# An antibody Fv against a cell division protein

The target is a cell division protein, or possibly one domain of it.

Target sequence: MNKCYLSLEITHWVTSALPFRLSCEFSYDTQDPLAVTLLLDSDGERPVRWIFLRELLTEGMAVRSGEGDVAIWPVFDQDGEPSSFRVLLGSDHTALFEIPAEPVEDWLSRTYAMVPLGTELDGVDWDELVQLAE

Starting Fv: VH: DVQLQESGPGLVKPSQSLSLTCTVTGYSITKPATFNWIRQFPGNKLEWMGYIALYGLTRYNPSLKSRISITRDTSKNQFFLQLNSVTTEDTATYYCAIMTLVKSYWGQGTLVTVSA VL: DIVLTQSPTIMSVSPGEKVTLTCSASSSIDSISLYWYQQKPGSSPKVWIYSASNLYSGVPARFSGSGSGTSYSLTISSMEAEDAASYFCLQLFRTPFTFGGGTKLELK

The two are predicted to dock like this:
Amino acid sequence: MNKCYLSLEITHWVTSALPFRLSCEFSYDTQDPLAVTLLLDSDGERPVRWIFLRELLTEGMAVRSGEGDVAIWPVFDQDGEPSSFRVLLGSDHTALFEIPAEPVEDWLSRTYAMVPLGTELDGVDWDELVQLAE
Amino acid sequence: DVQLQESGPGLVKPSQSLSLTCTVTGYSITKPATFNWIRQFPGNKLEWMGYIALYGLTRYNPSLKSRISITRDTSKNQFFLQLNSVTTEDTATYYCAIMTLVKSYWGQGTLVTVSA
Amino acid sequence: DIVLTQSPTIMSVSPGEKVTLTCSASSSIDSISLYWYQQKPGSSPKVWIYSASNLYSGVPARFSGSGSGTSYSLTISSMEAEDAASYFCLQLFRTPFTFGGGTKLELK
């Protein structure tokens, strides 16, 4: 199995008080093992694709993570248990999404069963890759 | 109840490696949290050394460069610190800690003295 | 690295006085990632305030926290003897996680 998908509905916070429901799809491809793809408005006419490191998502499930145009951090319920996480996107960090944590944890677990952490580049021929890049 | 206990040698010679174990009860080290090593020097300055998290993801303080390694054994619910090539400047109280954005659990700390 | 600067290093306060401890960050951080710890001699640090303004369970109501961006503070509305301790700020915004140098709060 080369690919792993999760489709779910998420919240787009247009303002701090104005939520919109949005379809999205997470995907992982073992042929691009360092990255995950988030497809926003996946059922719509104009879906928007974001690609970022799997590790950035993994880290963002536990604490704040961020690189470039992406920031991710967990949200906790009244009992201090993780319930969702937020993703802030864009060069000005103005697009805020909130995503249920449990389905993404389950999907992310499946991606790590396909390609374990730290093995993403196993089998890469570094000598050949360096020669092609020259 | 969540409890963390550091264990390991309290005395290490310069140029050797420091190895510590954090034994965790009441909290699974596979949960979405950071499982940290933090040390406190004489004079009370605190330094975050690194963490291990979900799926074994690690992050290290660059000040420790490639001297540090944090690993875990999920079957024993333990995580470990290895610090190579120690000097007397590594003398400190070493804590293990679980951190989320809303919760923090610390061990009691263990003093490690680096001395010839 | 984000440097957290706490001043003063030592503060002596009479019972009943208002106390304000400060923590300045070298670059802007999200307030959700700013923490205060209390530490008494012989004990490990204990989280006191999380996400800049939320009191941890068991922390007396005389404590409060505030701030955003690069400037954060911890306030005790009326100093009590049990509040004498060292206080550290911590940021969980970006690795390496960093602590402030601490403020030792003493009772006059």

The target's site combines acidic helical residues (E55, E59, E105), a largely nonpolar helical patch (L108, S109, Y112), strand residues W73, P74 and F76, and a loop bearing V63 and R64. Antibody numbering is sequential within each chain. All structures and binding effects here come from computation rather than measurement. Each candidate modifies the baseline, the best design so far.

## Heavy L57->Q/V102->I

Heavy L57 rests against target E55, T58, E59 and L117, and heavy V102 against F76 and G80. If both are replaced, the predicted verdict is severe impairment. No reliable pose emerges, so neither change can be singled out.

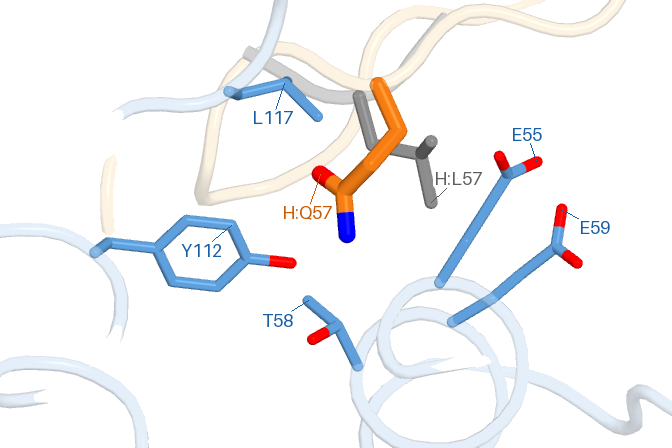
Heavy L57->Q near target E55, T58, E59 and L117, with the old side chain gray, the new orange and the target blue. Each close-up shows one of several predicted models, with close polar atoms joined by dashes; the text goes by what most predictions agree on, which may be fewer bonds.

## Heavy P32->H/Y51->E/Y55->F/L101->F

Heavy P32 grazes the target, Y51 hydrogen-bonds to target E59, Y55 lies on the helical patch, and L101 covers target P74 and F76. With these changes, the Fv is likely a far poorer binder. Its placement is uncertain, though glutamate facing target E59 is a plausible liability.

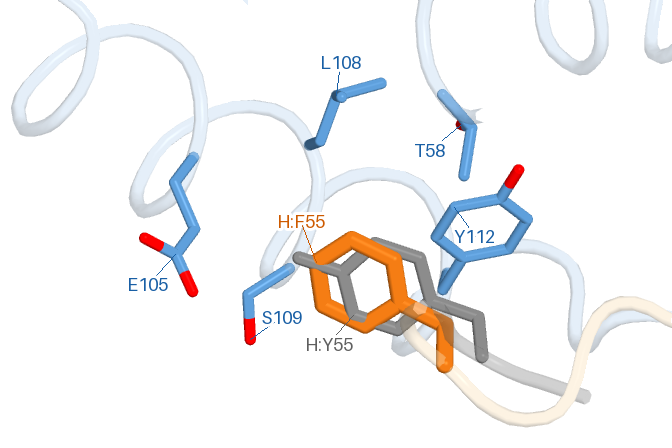
Heavy Y55->F beside target T58, E105, L108, S109 and Y112.

## Heavy Y51->V/R59->Y/V102->A and light F93->S

Heavy Y51 and R59 engage target E59, heavy V102 touches F76, and light F93 leans on R64. This variant is predicted to be a much weaker binder. It lacks a dependable pose, perhaps because several anchors go at once.

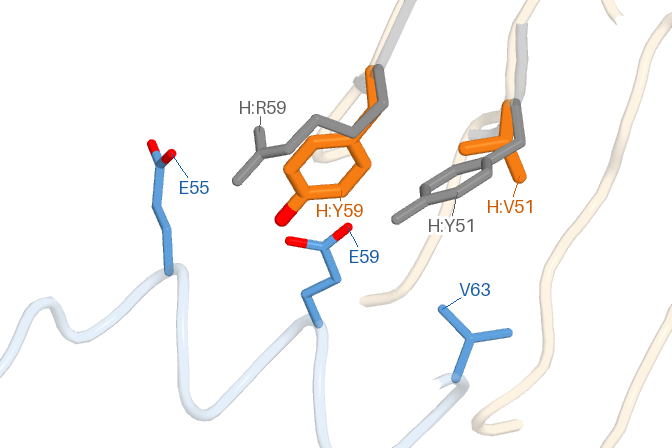
Heavy R59->Y/Y51->V, overlaid on the earlier design's pose, near target E55, E59 and V63.

## Heavy Y55->S and light F97->Y

Heavy Y55 contacts target T58, L108, S109 and Y112 and hydrogen-bonds to the E105 backbone; light F97 brushes V63. After these changes, predicted affinity is far lower. The pose is unresolved, but serine is probably too small to cover the patch.

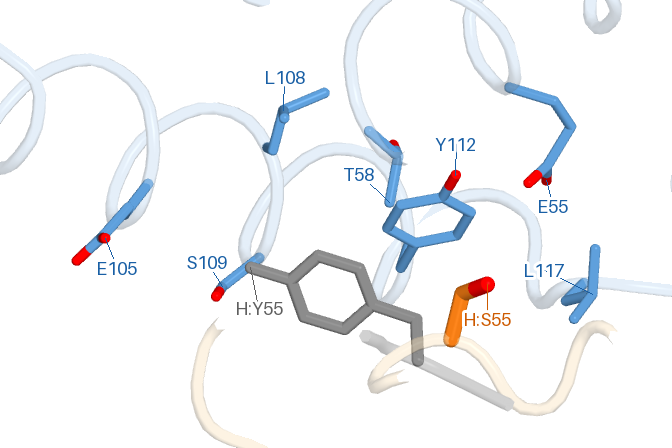
Heavy Y55->S near target T58, E105, L108 and Y112.

## Heavy Y55->L and light F97->M

The same two rings, on the helical patch and beside target V63, become aliphatic. Against the target, this makes for a worse predicted binder. Heavy L55 keeps target T58, L108 and Y112 but loses S109 and the hydrogen bond, while light M97 makes no lasting contact. Leucine may only partly replace a ring.

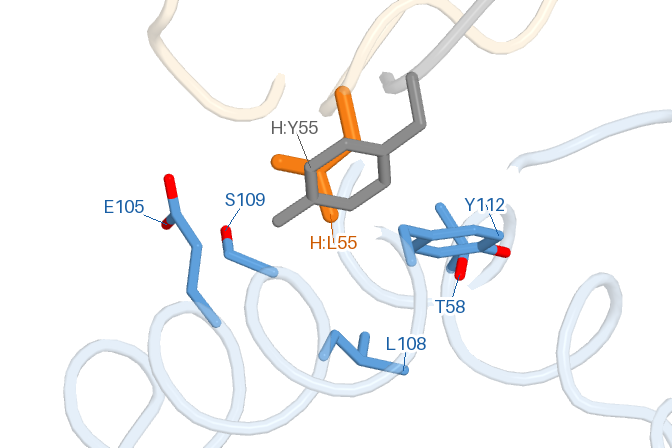
Heavy Y55->L beside target T58, L108 and Y112.

## Heavy R59->I and light I32->L

Heavy R59 forms salt bridges with target E55 and E59, and light I32 sits on W73. Following these changes, the Fv is expected to bind far less tightly. Both new side chains only skim the target, and heavy L101 loses F76. Leaving two carboxylates without their cation is a likely cost.

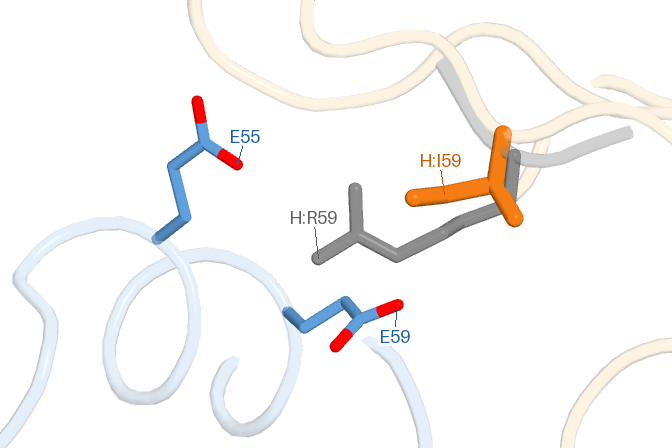
Heavy R59->I facing target E55 and E59.

## Heavy M99->I and light I32->M

Heavy M99 has no persistent target contact, while light I32 meets target W73. If both changes are introduced, the predicted verdict is improvement. Heavy I99 stays off the target and light M32 retains W73. Flexible methionine may fit the indole better, but the contacts do not explain the gain. This candidate becomes the baseline.

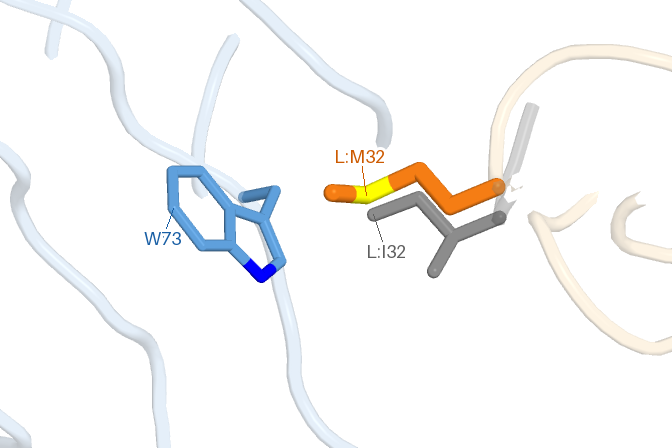
Light I32->M beside target W73.

## Heavy L57->F/L101->P

Heavy L57 lies among target E55, T58, E59 and L117; heavy L101 covers P74 and F76. With this pair, the Fv is likely a much poorer binder. Both positions keep their partners, but heavy K103 loses its hydrogen bond to the target D79 backbone. Proline may distort CDR-H3, or phenylalanine may crowd its site.

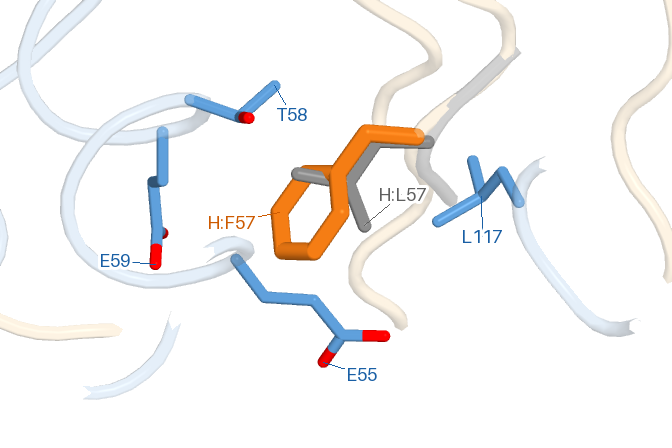
Heavy L57->F among target E55, T58, E59 and L117.

## Heavy P32->K and light S33->D

Heavy P32 now touches target P82, and light S33 hardly reaches R64. This variant is predicted to be a stronger binder. Heavy K32 contacts target M61 and P82 and forms a salt bridge with E105, while light D33 forms one with R64. Complementary charge probably helps, though the two contributions cannot be separated. Both changes join the baseline.

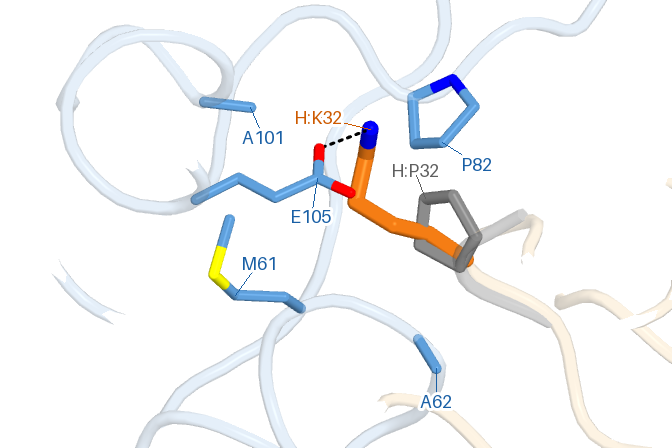
Heavy P32->K near target M61, P82 and E105.

## Heavy L101->W and light F97->L

Heavy L101 covers target P74 and F76, and light F97 now rests on V63. After these changes, computed affinity is much lower. Heavy W101 additionally reaches target R64 and W73, but light L97 loses V63 and heavy K103 loses its hydrogen bond. The bulky indole may displace its loop despite touching more of the target.

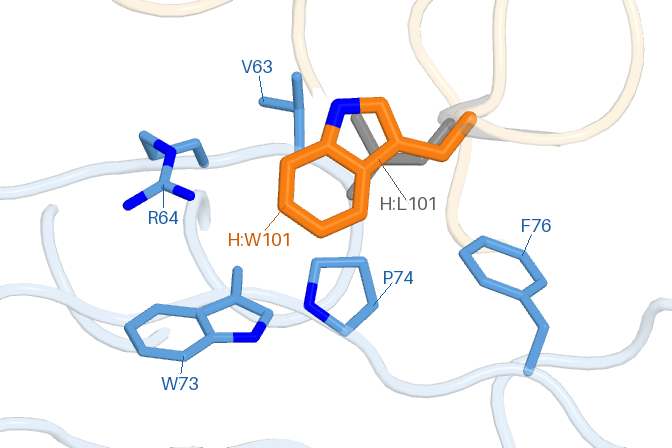
Heavy L101->W near target R64, W73, P74 and F76.

## Heavy Y55->R/L57->F

These CDR-H2 residues cover the target's helical patch and the surface around T58. Changing both makes for a far worse predicted binder. Heavy R55 hydrogen-bonds to target S109 but loses L108 and the E105 backbone, heavy F57 loses T58, and heavy R59 parts from E55. The larger side chains seem to unseat the loop.

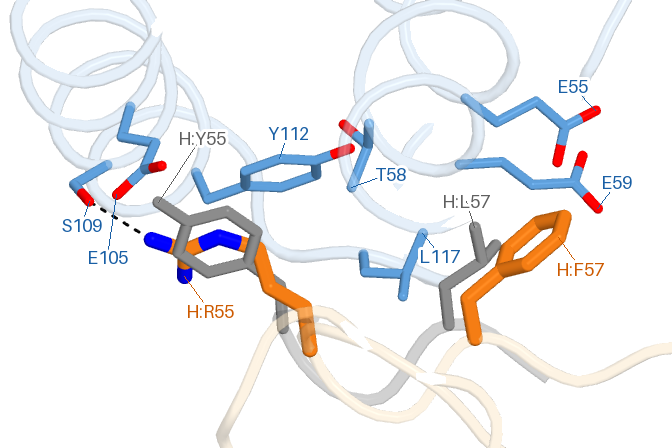
Heavy Y55->R/L57->F near target E55, T58, S109 and Y112.

## Heavy R59->D/K103->T

Heavy R59 pairs with target E55 and E59; heavy K103 engages the D79 backbone and G80. Following these changes, the Fv is expected to bind much less tightly. Heavy T103 loses contact, and heavy D59 sits close to target E59, probably turning attraction into repulsion.

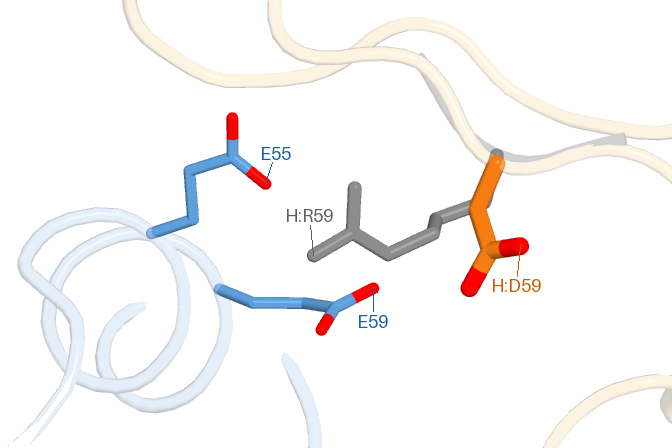
Heavy R59->D facing target E55 and E59.

## Heavy K32->P/K103->L and light M32->I/D33->S

Heavy K32 and light D33 pair with target E105 and R64, light M32 touches W73, and heavy K103 binds the D79 backbone. If these changes, three of them reversions, are introduced, the predicted verdict is severe impairment. Both salt bridges and the hydrogen bond vanish, while light I32 keeps W73. The lost charge pairs are the likeliest cause.

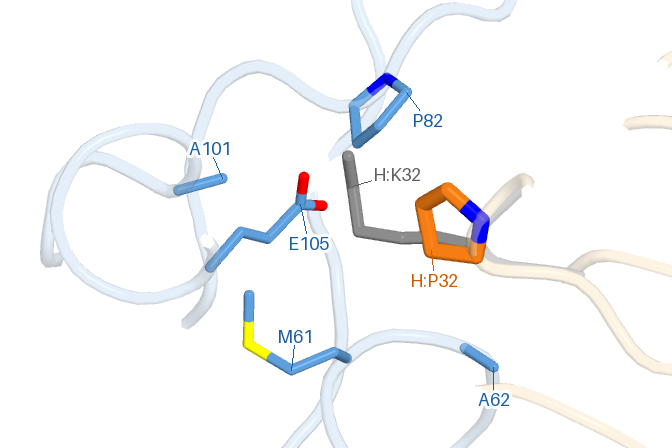
Heavy K32->P near target M61, P82 and E105.

## Heavy Y55->F/K103->I and light L92->I/R94->S

Heavy Y55 and K103 hydrogen-bond to the target backbone, light L92 grazes V63 and R64, and light R94 has no stable contact. With these changes, the Fv is likely a better binder. Heavy F55 lies against target E105, L108, S109 and Y112, and light I92 settles on V63; heavy I103 and light S94 make no sustained contact. Both hydrogen bonds therefore appear dispensable here, though no single change can be credited. All four are kept.

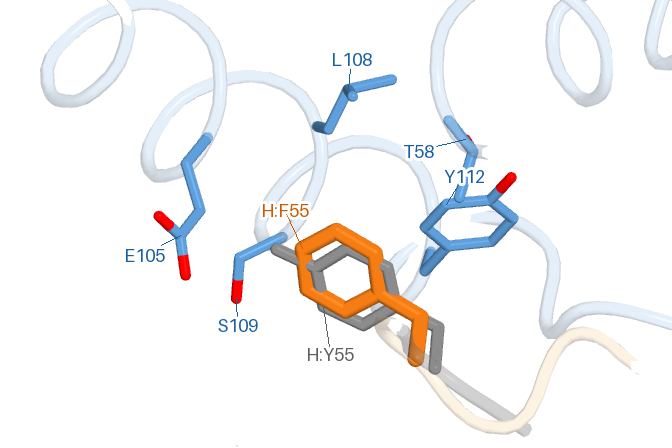
Heavy Y55->F beside target E105, L108, S109 and Y112.

## What the target asks of a binder

The best design carries heavy P32->K/Y55->F/M99->I/K103->I and light I32->M/S33->D/L92->I/R94->S. It is predicted to bind far better than the starting Fv, with a confidently modelled interface.

Final Fv: VH: DVQLQESGPGLVKPSQSLSLTCTVTGYSITKKATFNWIRQFPGNKLEWMGYIALFGLTRYNPSLKSRISITRDTSKNQFFLQLNSVTTEDTATYYCAIITLVISYWGQGTLVTVSA VL: DIVLTQSPTIMSVSPGEKVTLTCSASSSIDSMDLYWYQQKPGSSPKVWIYSASNLYSGVPARFSGSGSGTSYSLTISSMEAEDAASYFCLQIFSTPFTFGGGTKLELK

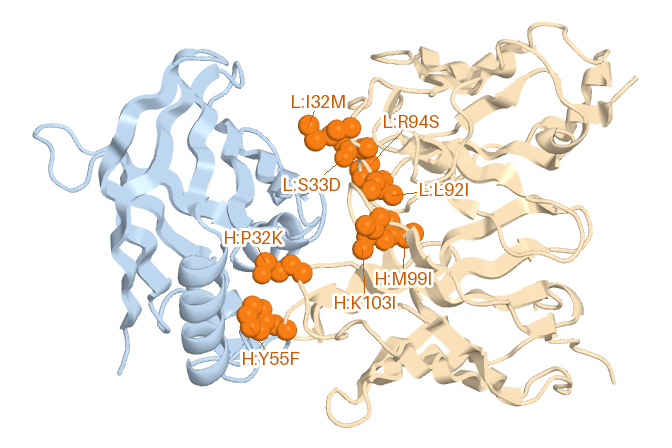
The final complex, with the target pale blue, the binder pale orange and side chains that differ from the start as orange spheres.

The predictions favor matched charges: heavy R59 for target E55 and E59, heavy K32 for E105, heavy K31 for E81, and light D30 and D33 for R64. Heavy Y51 adds a hydrogen bond to target E59.

They also favor well-fitted nonpolar side chains: an aromatic ring at heavy 55 for the helical patch, leucine at heavy 57 near target T58 and L117, and leucine at heavy 101 over P74 and F76. Light M32 covers target W73, and light I92 and F97 meet V63.

Since changes always come in groups, the cautions are inferences. The predictions argue against acids facing target E59, removing heavy R59, small or charged residues at heavy 55, extra bulk at heavy 57 or 101, and proline at heavy 101.